# Design review: a nanobody against Arabidopsis MIRO3

The target is mitochondrial Rho GTPase 3 (MIRO3) of Arabidopsis thaliana, possibly a single domain: RKVVQCFVFGPKNAGKSALLNQFIGRSYDDDSNNNNGSTDEHYAVNMVKEPGVISDTDKTLVLKEVRIKDDGFMLSKEALAACDVAIFIYDSSDEYSWNRAVDMLAEVATIAKDSGYVFPCLMVAAKTDLDPFPVAIQESTRVTQDIGIDAPIPISSKLGDVSNLFRKILTAAEN

The starting binder is a 120-residue nanobody: QLQLQESGPGLVKPSETLSLTCTVSGGSISSGSYYWGWIRQPPGKGLEWIGHIWYSGRTYYRPSLKNRVTISVDTSKNQFSLKLSSVTAADTAVYYCAREGIFGDYFDYRGQGTLVTVSS

Co-folded model of the target and the binder:
Amino acid sequence: RKVVQCFVFGPKNAGKSALLNQFIGRSYDDDSNNNNGSTDEHYAVNMVKEPGVISDTDKTLVLKEVRIKDDGFMLSKEALAACDVAIFIYDSSDEYSWNRAVDMLAEVATIAKDSGYVFPCLMVAAKTDLDPFPVAIQESTRVTQDIGIDAPIPISSKLGDVSNLFRKILTAAEN
Amino acid sequence: QLQLQESGPGLVKPSETLSLTCTVSGGSISSGSYYWGWIRQPPGKGLEWIGHIWYSGRTYYRPSLKNRVTISVDTSKNQFSLKLSSVTAADTAVYYCAREGIFGDYFDYRGQGTLVTVSS
Repeated sequence: RKVVQCFVFGPKNAGKSALLNQFIGRSYDDDSNNNNGSTDEHYAVNMVKEPGVISDTDKTLVLKEVRIKDDGFMLSKEALAACDVAIFIYDSSDEYSWNRAVDMLAEVATIAKDSGYVFPCLMVAAKTDLDPFPVAIQESTRVTQDIGIDAPIPISSKLGDVSNLFRKILTAAEN
Repeated sequence: QLQLQESGPGLVKPSETLSLTCTVSGGSISSGSYYWGWIRQPPGKGLEWIGHIWYSGRTYYRPSLKNRVTISVDTSKNQFSLKLSSVTAADTAVYYCAREGIFGDYFDYRGQGTLVTVSS
């Protein structure tokens, strides 16, 4: 059974923690009933079936939220050795959030290239239930075409949109 | 050791342009892991972020200042700069240059600061 390691990047408040909680099926209100049986706040693990695959083998997907320690420690090239797919989440209503996610993607790609690692990168447009920032579609289309990745995958607070993201992550990891 | 040092005139006349340079030693300004920024502290007030620049030349500015601010980088001299146009007495402050990690919201190094006074 294959385990897929997905690193989750994005600026503060873009929705990284909410995504991890949705992946394991926890609601926002479950905090009052936390029994310590859930995942580490930095990791979420679950099983995902790929669409159209008739297989006895499910995929295990690990979402790992990337954090910076208080001392300003950077993402190391050694840490990226475990990455199978990187996703970059931004708040679709916030141009600053978008710009930060693009900068993070560019830096991760540089570190990966310098270290000889190859893994797909996906942009994730969060909070699509809000109005997008001006020129959001034009900017995201231009930037993703320039760097050679797919257009951002939209997600909202609705559970169904998030399930589609997990399947797309697995598809990217296989290529 | 990484060090950041501000330089520039300490006195600027109203309506003119405040211009400061930050010289970085003990590290490269061309690293993609960091923004290089300017913050200021007006007398008796808290710190105010002005803006920052990334190695690619991409800049981000505080919205209230964006029409008066230019931040630029000179990688050959390992320096970055601030220009703030049309200054008034409200721009009197201690100005700091600083390094900010691209994956965080935190300045991990800053200079000692330089007082710039806007006065006739």

The site comprises a helical stretch from target E95 to I111, the target loop from I68 to L75, and target F9, P11 and K12. Numbering is sequential along each chain, with no antibody scheme, and residues belong to the binder unless marked as the target's. All structures and binding effects here come from computation, not measurement.

## Step 1: S31→E/H52→R/R62→N

Predicted binding after S31→E/H52→R/R62→N is weaker. These substitutions alter charge in CDR1, CDR2 and the framework. Neither the starting design nor this variant has a reliable pose, so contacts cannot explain the loss.

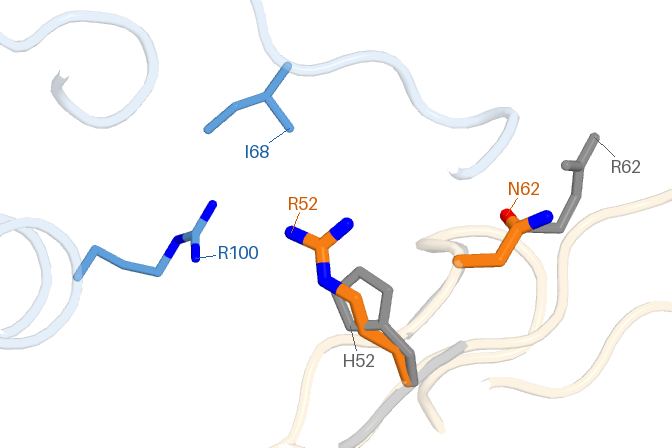
H52→R/R62→N near target I68 and R100 (blue), with old side chains gray, new ones orange and the old binder laid onto the new pose. Each close-up shows one of several predicted models, with close polar atoms joined by dashes; the description keeps to bonds found in a majority of the models.

## Step 2: H52→S/R62→N

With H52→S/R62→N, the binder is predicted to underperform the running best. Its placement remains uncertain. Both variants so far remove H52 and carry R62→N, so either change could be responsible.

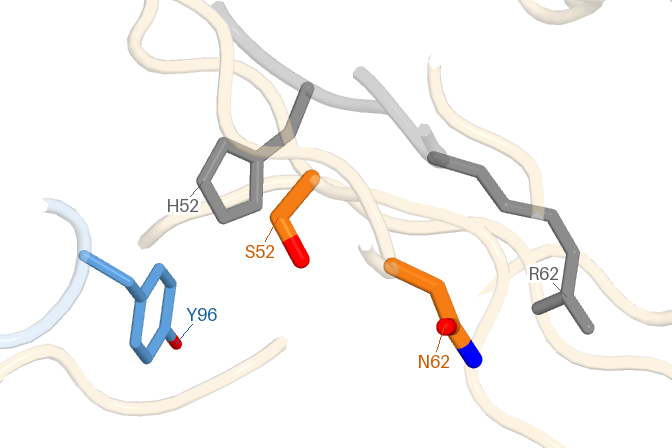
H52→S/R62→N, shown with target Y96.

## Step 3: S33→R

For the binder carrying S33→R, modelled association is on par with the running best. A long, positive side chain in CDR1 does not settle the pose, and the starting design stays.

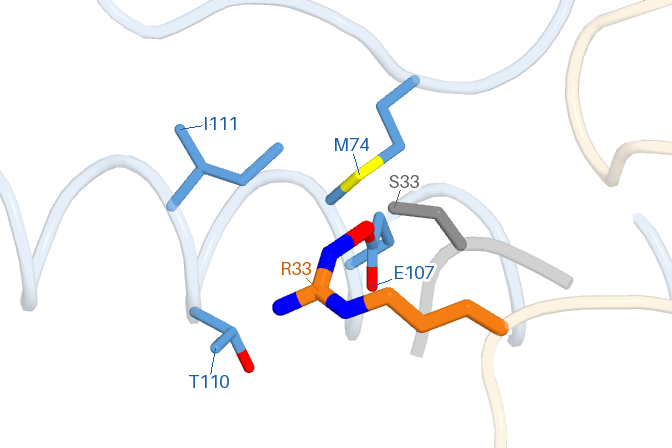
S33→R near target M74, E107, T110 and I111.

## Step 4: G104→N/Y109→S

Computed binding after G104→N/Y109→S is stronger, and both CDR3 substitutions carry forward. A well-defined pose emerges, in which the N104 backbone hydrogen-bonds to target R100 and S109 makes no lasting contact. Replacing flexible glycine may steady the loop, though neither substitution is tested alone.

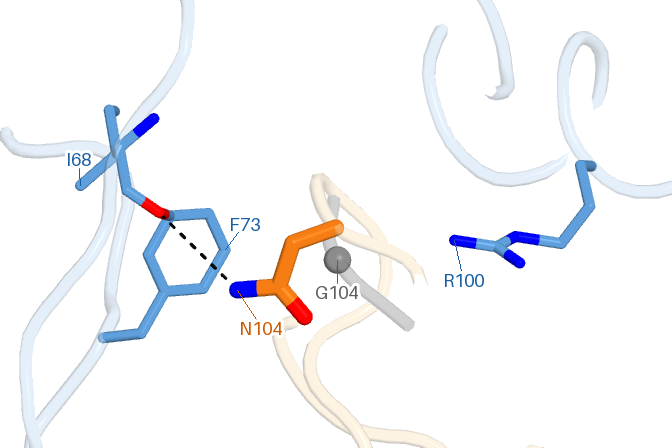
G104→N beside target I68, F73 and R100.

## Step 5: S33→W/Y34→W/Y35→D/H52→V

With S33→W/Y34→W/Y35→D/H52→V, the binder is predicted to fall far below the running best. Beforehand, S33 hydrogen-bonds to target E107, Y34 to the target G72 backbone and Y35 to target D103, while H52 rests against target Y96. Afterwards there is no dependable pose. The tryptophans may crowd the interface, and D35 may repel target D103.

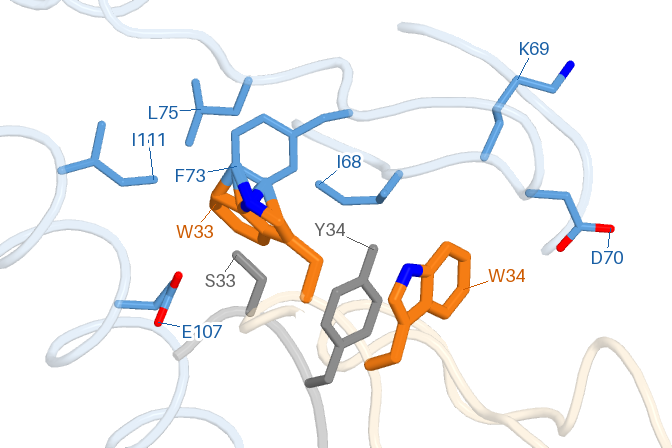
S33→W/Y34→W with target I68, F73, L75, E107 and I111.

## Step 6: S33→Y/Y34→W/W54→Y/E100→Y

For S33→Y/Y34→W/W54→Y/E100→Y, modelled association is strongly disfavored relative to the running best. Besides altering CDR1 again, this replaces W54, which lies against target D103, and removes the salt bridge from binder E100 to target R100. The pose becomes uncertain. Losing that charge pair is one plausible cause among several.

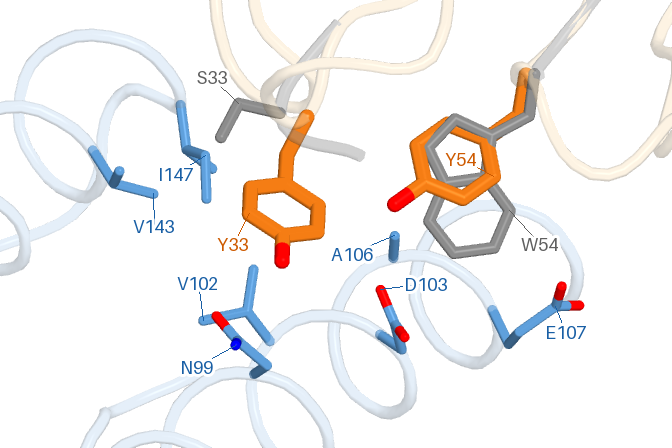
S33→Y/W54→Y near target N99, D103, A106 and E107, with the old binder overlaid on the new pose.

## Step 7: R62→N/N67→S/G101→V/S109→Y

Predicted binding after R62→N/N67→S/G101→V/S109→Y is slightly stronger, and the set is kept. G101 only grazes target R100, whereas V101 packs against target I68, a reasonable hydrophobic match. The other substituted positions make no steady contact, though indirect effects remain possible. Y35 gains a hydrogen bond to target R100, while R58 and N104 lose theirs to target N99 and R100, which may limit the gain.

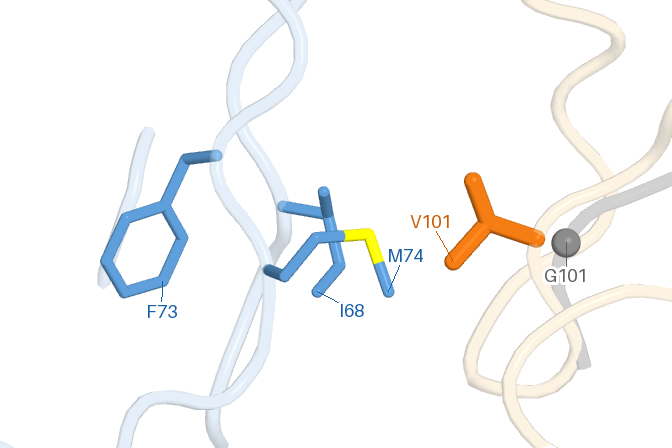
G101→V beside target I68, F73 and M74.

## Step 8: V101→T/N104→D/D105→E

With V101→T/N104→D/D105→E, the binder is predicted to outperform the running best and replaces it. D104 adds a hydrogen bond to the target I68 backbone. E105 keeps the salt bridge to target R100 and, presumably through its greater length, reaches target P11 and hydrogen-bonds to the target K12 backbone. Together these may outweigh T101's looser contact with target I68.

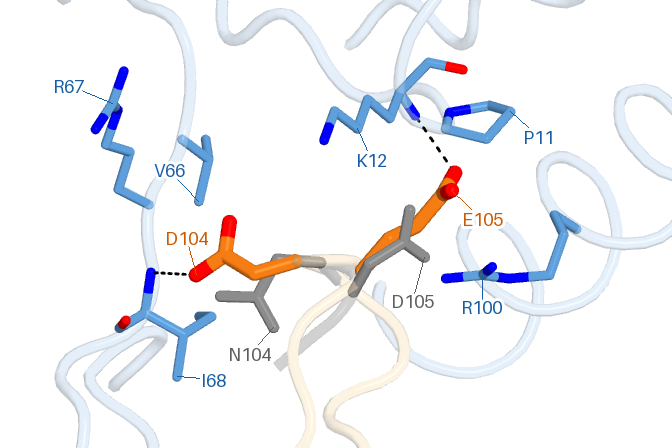
N104→D/D105→E with target P11, K12, I68 and R100.

## Step 9: G37→S/S67→N/E105→D

For G37→S/S67→N/E105→D, computed association matches the running best, which stays. The shorter D105 retains only the salt bridge to target R100. S37 and N67 make no steady contact, but S33 now meets target M74, and W49 and H52 meet target Y96. Gains and losses may cancel.

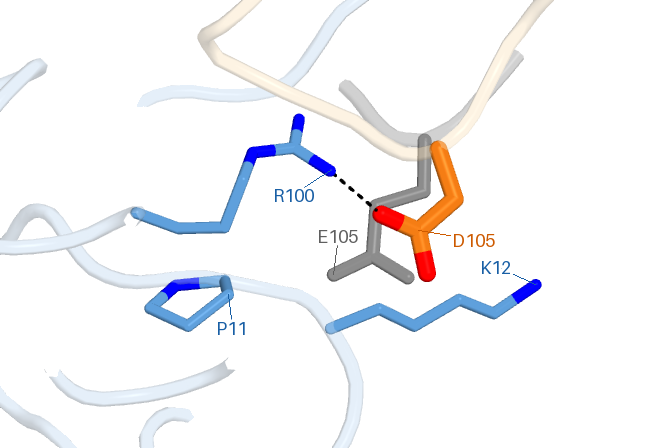
E105→D beside target P11, K12 and R100.

## Step 10: T101→W/F103→M

Expected binding after T101→W/F103→M is about the same, and neither is kept. W101 spreads over target V66, I68, G72 and M74. M103 preserves part of the phenylalanine's largely hydrophobic footprint but loses target I68, F73 and V108. Added packing at one position may offset reduced packing at the other.

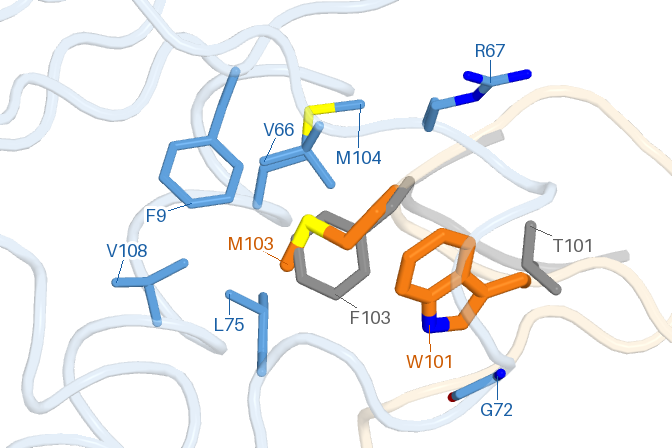
T101→W/F103→M among target F9, V66, G72, L75, M104 and V108.

## Step 11: E105→Y/Y109→S

With E105→Y/Y109→S, the binder is predicted to underperform the running best. Y105 still touches target K12 and hydrogen-bonds to target R100, but the salt bridge and the bond to the target K12 backbone disappear. Y109 only brushes target D70, so the likelier cause is a bulky, neutral ring suiting this basic patch less well.

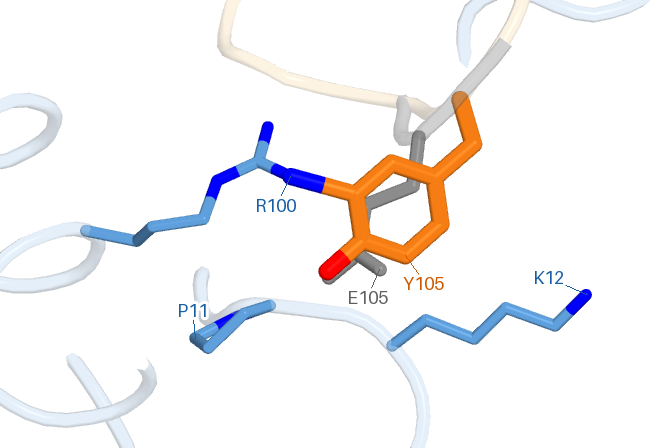
E105→Y beside target P11, K12 and R100.

## Step 12: E105→D/Y106→W/Y109→S

For E105→D/Y106→W/Y109→S, modelled association is level with the running best, which remains. D105 again keeps the salt bridge but loses the bond to the target K12 backbone. Where Y106 touches only target D70, W106 also covers target I68 and K69 and hydrogen-bonds to that loop's backbone, perhaps compensating.

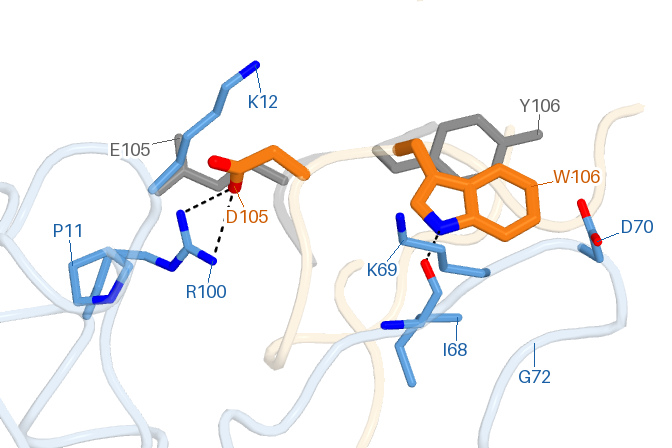
E105→D/Y106→W with target K12, I68, K69, D70 and R100.

## Step 13: Y35→K

Predicted binding after Y35→K is far weaker. Y35 lies against target R100 and hydrogen-bonds to both it and target D103, whereas the lysine variant has no reliable pose. This lone substitution shows that the position matters. Lysine lacks the ring and hydroxyl, and its charge may repel target R100.

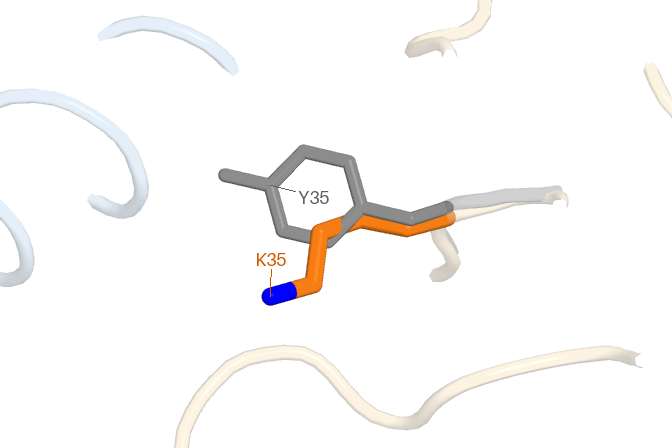
Y35→K, with the old binder laid onto the new pose.

## Step 14: G37→S/S67→N

With G37→S/S67→N, the binder is predicted to outperform the running best, and both carry forward. Neither S37 in CDR1 nor N67 in the framework holds a target contact, so the effect is probably indirect. S33 gains packing with target M74 and W49 with target Y96, and Y34 bonds to the target G72 backbone, although Y35 and Y60 lose hydrogen bonds. Step 9 differs only by E105→D, suggesting that the shorter acid masks the benefit there.

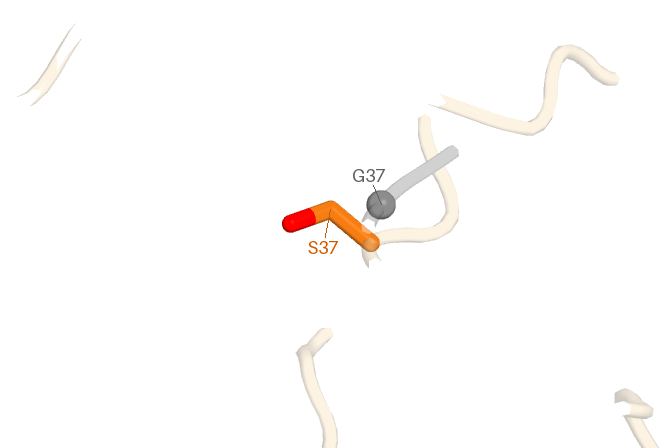
G37→S in the binder's CDR1.

## Step 15: S33→N/Y34→H/E105→N

For S33→N/Y34→H/E105→N, computed association is heavily disfavored relative to the running best. The replaced residues hydrogen-bond to target E107 and the target G72 and K12 backbones, respectively, and the variant cannot be placed with confidence. Disturbing CDR1 and CDR3 together may remove too much support.

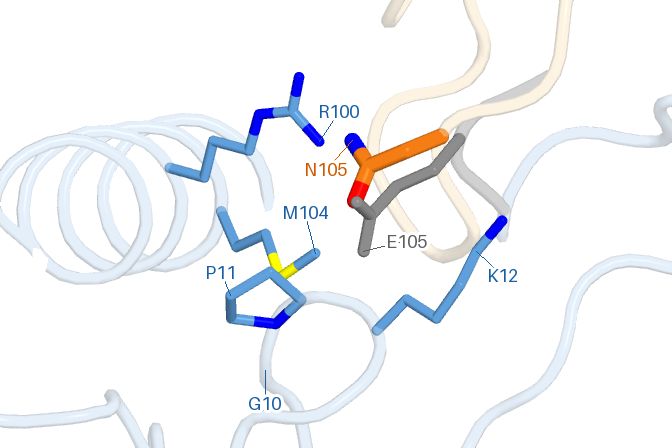
E105→N near target G10, P11, K12, R100 and M104.

## Step 16: T101→R/I102→M/Y109→S

Modelled binding after T101→R/I102→M/Y109→S is stronger, giving a new running best. R101 lies along target I68 and hydrogen-bonds to the target K69 backbone. The longer M102 keeps contact with target D103 and M104 and extends to target E107, which W54 now also touches. Both positions retain backbone hydrogen bonds to target R100, while S109 makes no stable contact. The gain belongs to the set.

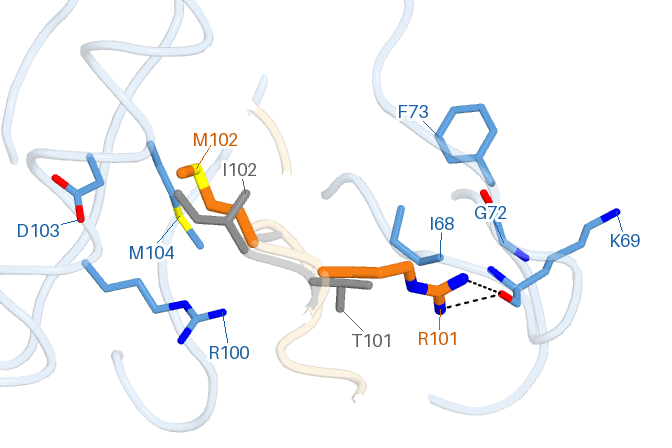
T101→R/I102→M with target I68, K69, R100, D103 and M104.

## Step 17: R101→V

With R101→V, the binder is predicted to perform like the running best, so R101 stays. Valine preserves the packing against target I68 and the backbone bond to target R100. The hydrogen bond to target K69 now comes from D104, which suggests that arginine is dispensable here.

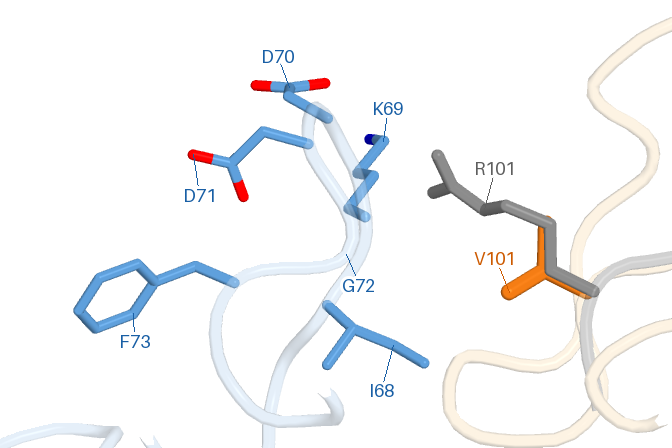
R101→V beside the target loop from I68 to F73.

## Step 18: E105→I

For the binder carrying E105→I, predicted association is on par with the running best, and E105 stays. Isoleucine gives up the contacts with target P11, K12 and R100, and the binder adopts a different pose. The contacts do not explain the tie, but glutamate's value may depend on the pose.

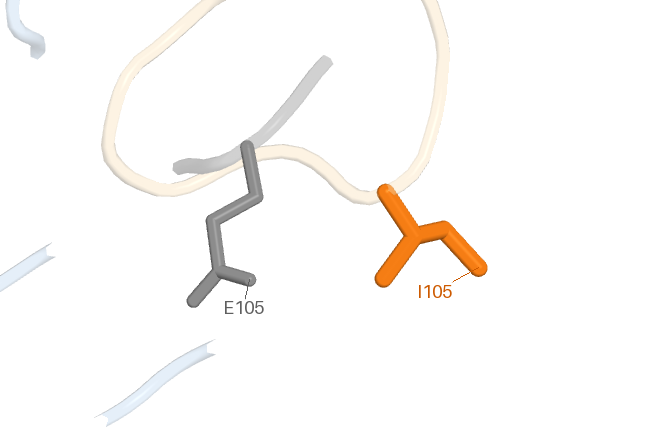
E105→I, with the old binder superimposed on the new pose.

## The resulting design

The overall best comes from step 16 and is predicted to bind far better than the start, with a confidently modelled interface. It carries G37→S/R62→N/G101→R/I102→M/G104→D/D105→E/Y109→S.

Its sequence is: QLQLQESGPGLVKPSETLSLTCTVSGGSISSGSYYWSWIRQPPGKGLEWIGHIWYSGRTYYNPSLKNRVTISVDTSKNQFSLKLSSVTAADTAVYYCARERMFDEYFDSRGQGTLVTVSS

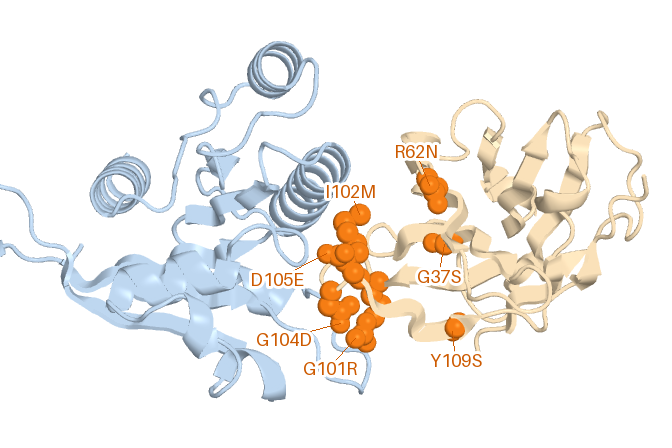
The final complex, with the target pale blue, the binder pale orange and side chains that differ from the start as orange spheres.

## What this target wants

The predictions favor a binder organized around target R100 and D103. Y35 has the clearest individual support, offering a ring for packing and a hydroxyl for hydrogen bonding. Binder E100 pairs with target R100, which also bonds to the backbone at binder positions 101 and 102. M102 and F103 supply hydrophobic packing around target M104, while W49, H52, W54, R58 and Y60 line the helix.

At position 101, valine and arginine serve about equally against target I68. The favored designs have aspartate at 104 and glutamate at 105, which reaches target P11 and K12, although isoleucine at 105 ties in another pose. They also keep a small polar S33, an aromatic Y34, and the S37 and N67 pair.

The predictions argue against lysine at 35 and, less directly, tyrosine at 105. Every variant replacing S33 and Y34 together fares far worse, and every variant replacing H52 loses ground, though other substitutions always accompany those changes.